Antibody Fv mutants against Streptococcus RecO

The target is the DNA repair protein RecO from Streptococcus: MQKTLELMEQGLDYEVLTNIFEIQILSRFGVSLNFHECRFCHRVGLPFDFSFTYSGVLCPEHYDKDERRSHLEPNIPYLLDQFQAVQFSELETISLKSELKKQLRKVIDQIYEEYVGIHLKSKKFIDSLGDWGEILKNKESK

The starting Fv, numbered sequentially along each chain, is: VH: EVQLQESGPSLVKPSQTLSLTCSVTGDSVTRNYWSWIRKFPGNKLEYMGYINGSGSTNYHPSLKSRISITRDTSKNQYYLQLNSVTTEDTATYYCASISSFVWGAGTTVTVSS VL: DIVLTQSPATLSVTPGDSVSLSCRASQSIFQLLHWYQQKSHESPRLLIKYASSRASGIPSRFSGSGSGTDFTLSINSVETEDFGMYFCQQFFDNLITFGGGTKLEIK

The predicted pose of the binder on its target:
């Protein structure tokens, strides 16, 4: 939390930092998603796609397990895995293209709708975050 | 055992359209990410774009106005079209599966009057 | 765009030497960096994926390291079959980019 505030003050991309925080706090809502390894075979380092049905990623050998899988751009599941694992003290300058940020926003919003049952930026969600929720409210008003 | 093979003309005149075909065996063009990459004289590699399993495309910004990547799922092929070529488009063109890291053998295309 | 800067441009060595090739990204890309080898008249061959994971069938003398902006490909005890071009590639942003390459050549 406090390191995130320091990175924002250093002029790092607010949207990316927000997405990292949103992924990392999913556990506070009782949500555990596996972005690191295939849900069925547990292999890593493969071109994954995300499955809402199985709450995790599928490798190419298991894409057929979910015909309704997300069909994300290949870097999105990788980015979600990194966002889940990253330590804010180790972050360097990160810049993403607008289109990629829109795709991240869309999939993270859907994760919260499907697994948490709330809209991000709702009063209920912001109040549940404590200090971080205050930061998000202030950034939104600006 | 995924294999990719490029085919198409080796010589194209300036201002014409370059059209290449990639034939895929051992996987379906409706899965994974299917790309075109070119290598210029002097060993510089340039990513051109890809088509994903749902048919959506992503193009290098410098090529966006003149590139098209399409597929034919019944033939298990995907295609490159590059409009309005110049001599600077002379290169070896590769099709490649980015996600499985498999490349075709490449085909050299010369743009010359 | 994410720029990948490879150095040195050329590395002249004797078989048996150990070498390191550098790739630097213009911004953090976490570990989404791949290494390829390309010999004359051949298509590129994947060596290392995700900065440090050796691809299937790649000899253990090849290893990769790094995270963020600085990445290294190491070849322990270069063999005659290793001479050729080496490229790094990123897929962090929607736009894939390649480094300019390092030529590994016999001294």
């Amino acid at each position: 939390m406090q390191k995130t505030l320091e990175l924002m003050e250093q002029g790092l991309d607010y949207e990316v930092l927000t997405n990292i925080f949103e992924i990392q706090i999913l556990s506070r809502f009782g949500v555990s998603l596996n972005f690191h390894e295939c849900r069925f075979c547990h292999r890593v380092g493969l071109p994954f796609d995300f499955s809402f049905t199985y709450s995790g990623v599928l490798c190419p050998e298991h894409y057929d397990k979910d015909e309704r899988r997300s069909h994300l751009e290949p870097n999105i599941p990788y980015l979600l895995d990194q966002f889940q694992a990253v330590q804010f003290s180790e972050l360097e300058t990160i810049s993403l293209k607008s289109e990629l940020k829109k795709q991240l926003r869309k999939v993270i919003d859907q994760i919260y709708e499907e697994y948490v049952g709330i809209h991000l930026k709702s009063k209920k969600f912001i109040d549940s975050l404590g200090d971080w929720g205050e930061i998000l409210k202030n950034k939104e008003s600006k | 055992e995924v294999q990719l093979q490029e085919s198409g003309p080796s010589l194209v005149k300036p201002s014409q359209t370059l059209s290449l075909t990639c034939s895929v065996t051992g996987d379906s063009v409706t899965r994974n990410y299917w790309s075109w990459i070119r290598k210029f004289p002097g060993n510089k590699l340039e990513y051109m774009g890809y088509i994903n399993g749902s048919g959506s495309t992503n193009y290098h910004p410098s090529l966006k106005s003149r590139i098209s990547i399409t597929r034919d799922t019944s033939k298990n092929q995907y295609y490159l079209q590059l409009n309005s070529v110049t001599t600077e488009d002379t290169a070896t063109y590769y099709c490649a599966s980015i996600s499985s890291f498999v490349w075709g053998a490449g085909t050299t295309v010369t743009v010359s009057s | 765009d994410i720029v990948l800067t490879q150095s040195p441009a050329t590395l002249s060595v004797t078989p048996g030497d150990s070498v390191s090739l550098s790739c630097r990204a213009s911004q953090s890309i976490f570990q989404l960096l791949h290494w390829y080898q390309q010999k004359s008249h051949e298509s590129p061959r994947l060596l290392i994926k995700y900065a440090s994971s050796r691809a299937s069938g790649i000899p253990s003398r090849f290893s990769g390291s790094g995270s963020g902006t600085d990445f290294t490909l190491s070849i322990n005890s270069v063999e005659t079959e290793d001479f050729g071009m080496y490229f790094c590639q990123q897929f962090f942003d929607n736009l894939i980019t390649f480094g300019g390459g390092t030529k590994l050549e016999i001294k």

All structures and shifts in binding described here are computed predictions, not laboratory observations.

For the binder carrying light D93Y, predicted association is strongly disfavored relative to the starting design. The aspartate, in CDR-L3, rests against target K97 and hydrogen bonds through its backbone to target N75. Tyrosine adds bulk and removes a negative charge beside a lysine. Either could be costly, but the mutant has no reliable pose to show which.

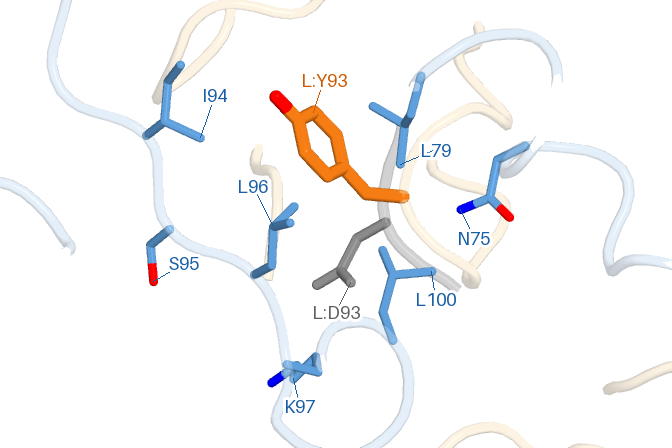
Light D93Y laid onto the starting pose near target N75 and K97, with the old side chain gray, the new one orange and target residues blue. These views use one predicted model apiece and draw its polar contacts as dashes; the text counts only contacts that most of the models share.

Predicted affinity for the mutant with heavy Y33V/Y50L and light F92L drops far below that of the start. Before the changes, heavy Y33 and Y50 surround target E73, with hydrogen bonds to the target L72 backbone and to E73 respectively, and light F92 lies on target L79, I94 and L96. All these rings go at once and no dependable complex results, so no single change can be blamed.

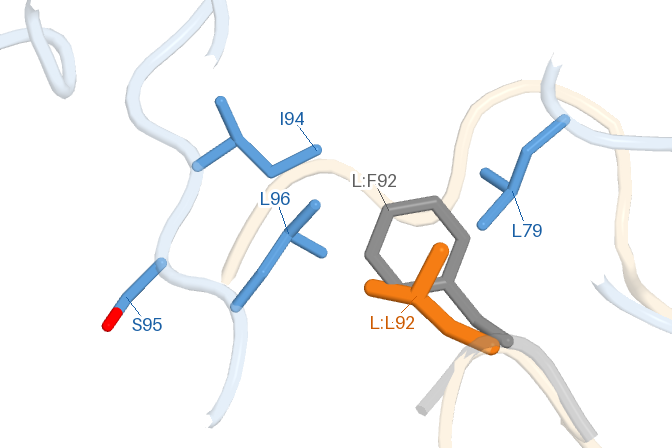
Light F92L beside target L79, I94 and L96.

The modelled outcome of heavy S99D with light S28N/L32F/F91W is a large loss of binding. In the start, heavy S99 touches target P47, light S28 pairs backbones with target T93, and light L32 and F91 sit on target Y78 and P74. The larger rings may crowd this surface, and aspartate may suit a proline neighbor poorly, but the mutant's placement is uncertain.

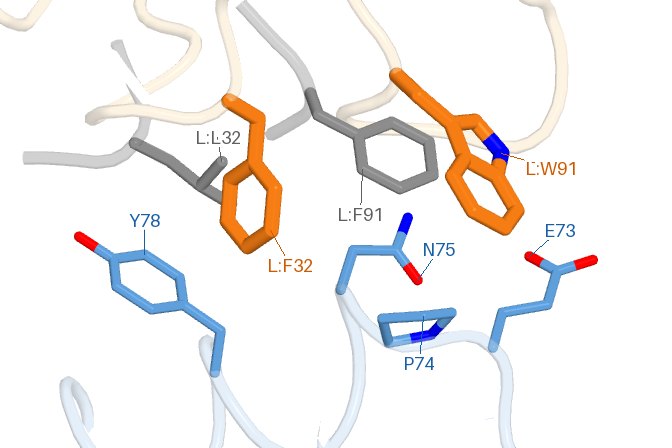
Light L32F/F91W around target P74, N75 and Y78.

With light Y50F/F91M/D93Q, predicted binding worsens sharply. The changes take the hydroxyl from the ring lying on target G45 and Y78, put a flexible chain in place of the ring on target P74, and neutralize the residue beside target K97. No trustworthy pose emerges, though the first mutant makes the missing aspartate a suspect.

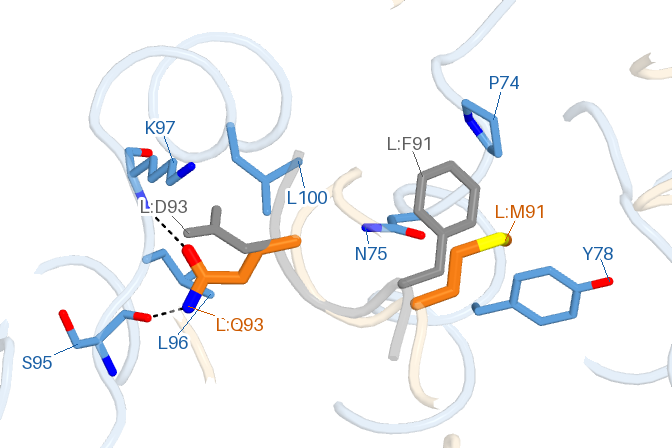
Light F91M/D93Q near target P74, N75 and K97.

For the binder carrying heavy Y50S/S99R and light I29V, computed association is far less favorable than for the start. Serine is probably too short to replace heavy Y50 against target E73, and arginine brings a long, charged chain next to target P47. Light I29 only grazes target Y78. The new contacts cannot be assigned, and the cause stays open.

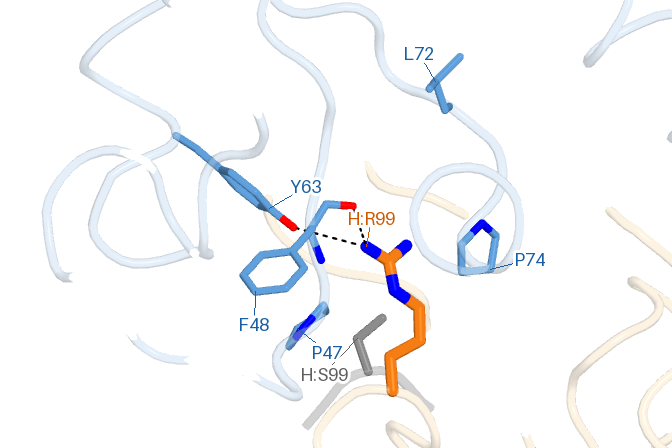
Heavy S99R among target P47, Y63, L72 and P74.

Predicted affinity for the light D93N mutant falls steeply, again without a settled pose. Asparagine is nearly the size and shape of aspartate and could in principle keep the backbone bond to target N75. Since both it and tyrosine fare badly, the likelier common cause is the loss of negative charge near target K97 rather than bulk.

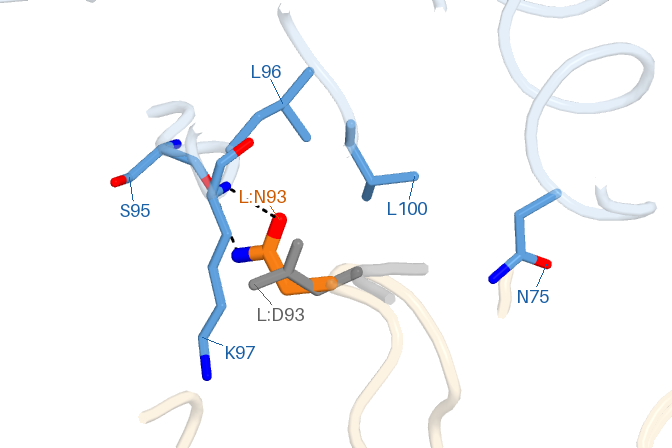
Light D93N beside target N75, K97 and L100.

The expected outcome of light I29Y/Y50I/N94I is a large loss of binding. The changes enlarge a residue at the edge of target Y78, remove the flat ring covering target G45 and Y78, and replace the amide that hydrogen bonds to target N75 with a hydrocarbon. Any of these could matter, and the complex is too uncertain to separate them.

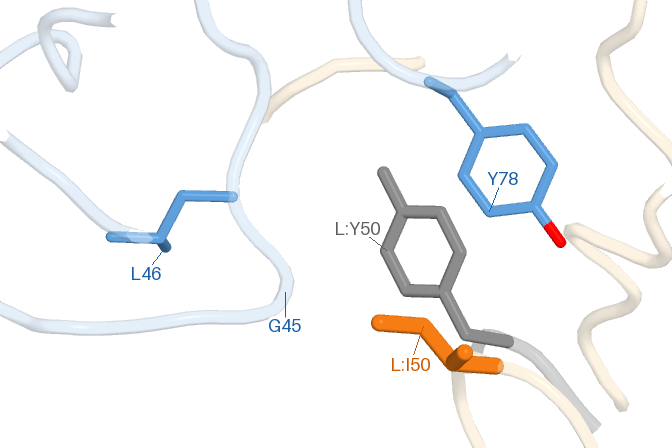
Light Y50I laid onto the starting pose, near target G45, L46 and Y78.

With heavy R31L/Y50L and light F30N, modelled binding becomes much worse. Light F30, in CDR-L1, nestles in a largely hydrophobic patch that includes target Y78, L79, F83 and I94, which a small polar asparagine would probably fill poorly. The leucines also cannot reproduce the hydrogen bonds from heavy R31 to the target P60 backbone and from heavy Y50 to target E73. No firm pose is available to check either idea.

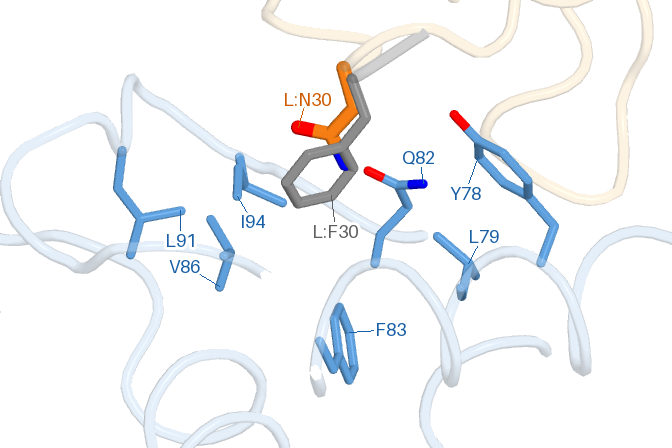
Light F30N laid onto the starting pose, among target Y78, L79, F83 and I94.

For the binder carrying heavy S54T and light F30W/Y50H/D93V, predicted association is strongly disfavored. Heavy S54 merely brushes target H71. The light changes put a larger ring in the hydrophobic patch and a smaller, more polar one by target G45, and again remove the charge beside target K97. The mutant cannot be placed reliably, and the start remains the best design so far.

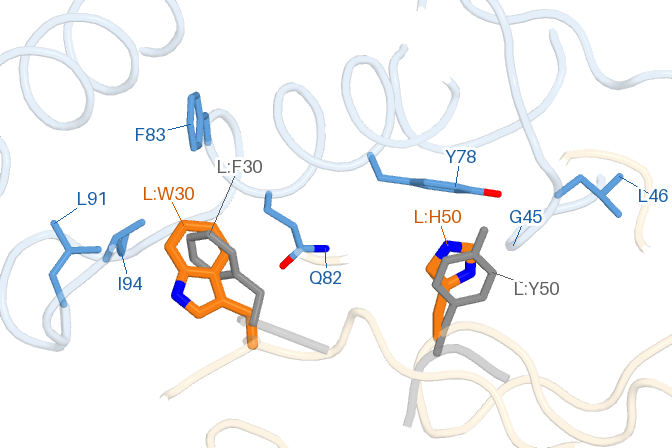
Light F30W/Y50H near target G45, Y78, F83 and I94.

Predicted affinity for light F92L alone goes up, making it the best design so far. Leucine keeps the backbone bond to target N75 and the packing on target L79 and L96, but leaves target I94. Nearby, light L32 gains contact with target L79 and Q82, and the light Q31 backbone bonds to target Q82. The smaller side chain may let CDR-L1 settle closer, outweighing the hydrogen bonds lost by heavy R31, Y33 and Y50. The earlier loss with this same change therefore points to its companions, heavy Y33V/Y50L.

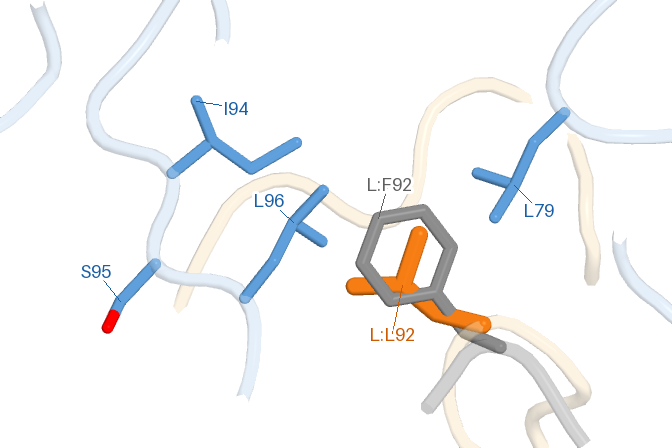
Light F92L against target L79, I94, S95 and L96.

The computed outcome of adding heavy F101Y is a loss of binding, so it is dropped. The CDR-H3 phenylalanine hardly reaches target G45, whereas tyrosine bonds to that backbone and lies against target G45 and L46. These local gains do not explain the result. Elsewhere, light D93 loses a salt bridge to target K97, which may contribute.

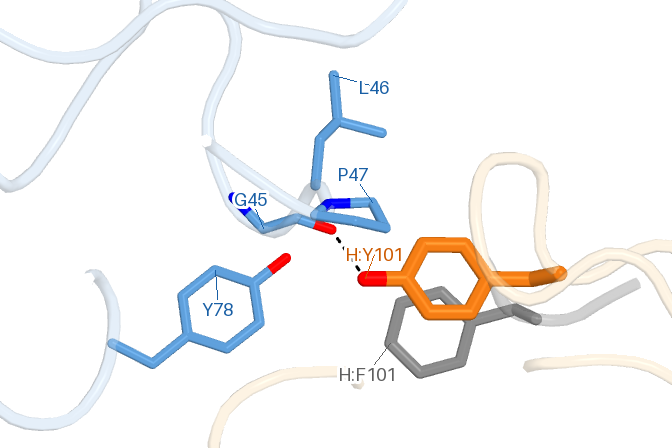
Heavy F101Y beside target G45, L46 and P47.

With heavy S99Y and light Q31K/L95P added to the light F92L design, predicted binding improves, and all are carried forward. Heavy S99 at this stage touches target P74, while the tyrosine spans target P47 and P74. Aromatic rings stack well on prolines, making this a plausible source of the gain, though it is not tested alone. Light K31 loses the backbone bond to target Q82, and light P95, like the leucine, only skims target K97. Heavy Y50 regains its bond to target E73, and light D93 trades its salt bridge for a bond to the target K97 backbone, so that bridge is not indispensable.

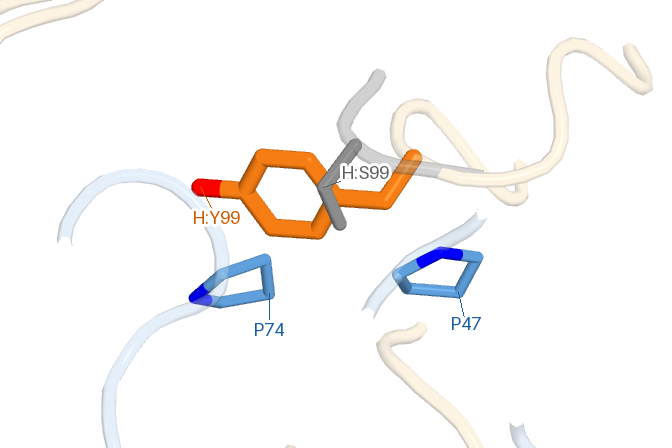
Heavy S99Y with target P47 and P74.

For the binder that also carries heavy Y33I/S54I/I98T and light I96K, predicted association is favored over the best design so far, which it replaces. Positions that had no steady contact now engage: heavy I54 leans on target H71, heavy T98 meets target P74, and light K96 forms a salt bridge with target E73. Heavy I33 lies on target E73, where the tyrosine lay on target P74. The pose shifts, pairing heavy R31 with target D64 while light S28 lets go of target E92 and T93. Fuller coverage of the target loop from H71 to P74 may explain the gain, but credit belongs to the set.

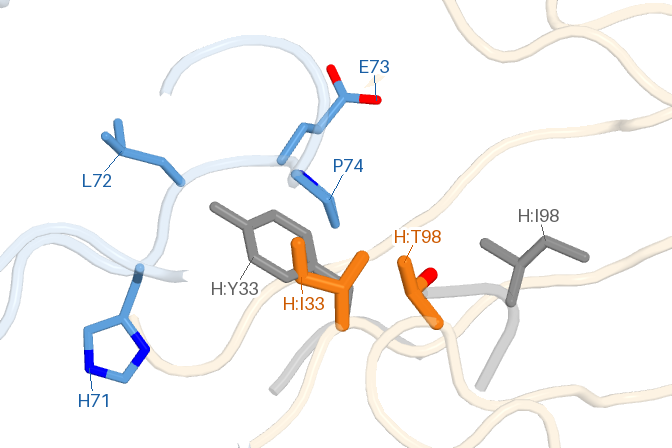
Heavy Y33I/I98T along target H71 to P74, with the old binder laid onto the new pose.

Predicted affinity for the mutant adding heavy I54F/F101Y and light Y50F/L92W goes down sharply. Light F50 keeps its packing but lacks the hydroxyl that bonded to the target L46 backbone. Heavy F54 extends from target H71 to S70, while heavy Y101 and light W92 keep their predecessors' partners. Elsewhere, heavy N52 and N58 lose their bonds to target H71 and E99. The extra bulk may disturb these polar contacts, though the individual effects are unknown.

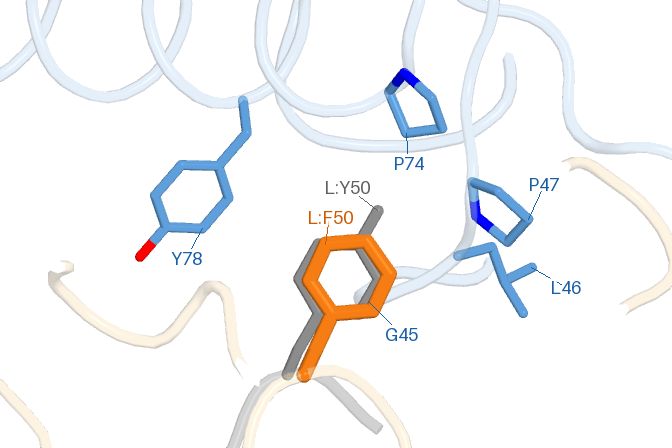
Light Y50F beside target G45, L46, P47 and Y78.

The predicted outcome of heavy T30V/R31N with light L32F/N94T is a large loss of binding against the best design so far. Heavy V30 stays marginal, like the threonine, but heavy N31 gives up the salt bridge to target D64 and the backbone bond to target R69. Light T94 loses the bond to target E73. Light F32 adds contact with target L79, yet light F30 and K31 lose their hold on target Y78. Both lost polar pairing and crowding in CDR-L1 are plausible causes.

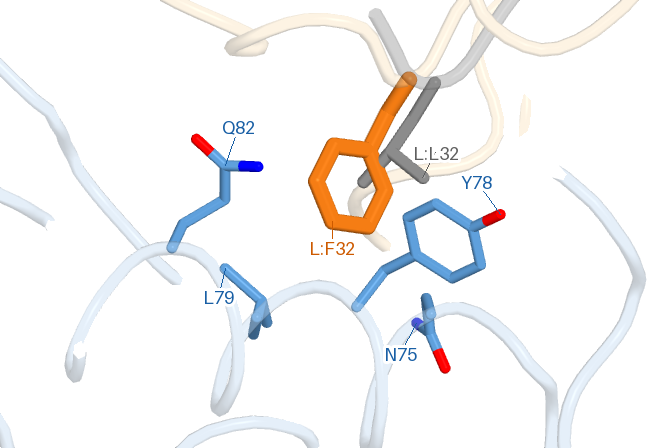
Light L32F among target N75, Y78, L79 and Q82.

The best design overall carries heavy Y33I/S54I/I98T/S99Y and light Q31K/F92L/L95P/I96K. It has a confidently modelled interface and is predicted to bind far better than the start. Its sequence is: VH: EVQLQESGPSLVKPSQTLSLTCSVTGDSVTRNIWSWIRKFPGNKLEYMGYINGIGSTNYHPSLKSRISITRDTSKNQYYLQLNSVTTEDTATYYCASTYSFVWGAGTTVTVSS VL: DIVLTQSPATLSVTPGDSVSLSCRASQSIFKLLHWYQQKSHESPRLLIKYASSRASGIPSRFSGSGSGTDFTLSINSVETEDFGMYFCQQFLDNPKTFGGGTKLEIK

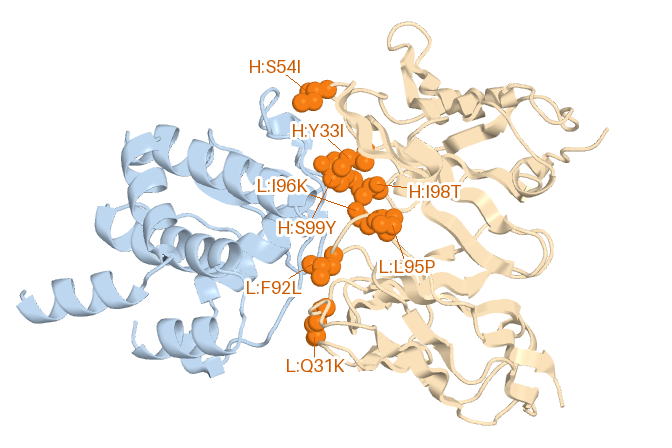
The whole final complex, with the target pale blue, the binder pale orange and side chains that differ from the start as orange spheres.

The predictions favor a binder that covers RecO's nonpolar surfaces with well-sized side chains. That means phenylalanine at light 30 and leucines at light 32 and 92 around target Y78, L79 and L96, and tyrosine at light 50 along target G45 to P47. Tyrosine at heavy 99 bridges target P47 and P74, while branched residues at heavy 33, 54 and 98 line the target H71 to P74 loop. The predictions also favor complementary polar groups: aspartate at light 93 by target K97, arginine at heavy 31 by target D64, and light K96, light N94 and heavy Y50 around target E73.

Single changes give the clearest guidance, which is to keep light D93, prefer leucine to phenylalanine at light 92, and avoid tyrosine at heavy 101. Replacing either chain's Y50, or placing larger rings at light 30, 32, 91 or 92, also accompanies large predicted losses, though only in mutants that carry other changes too.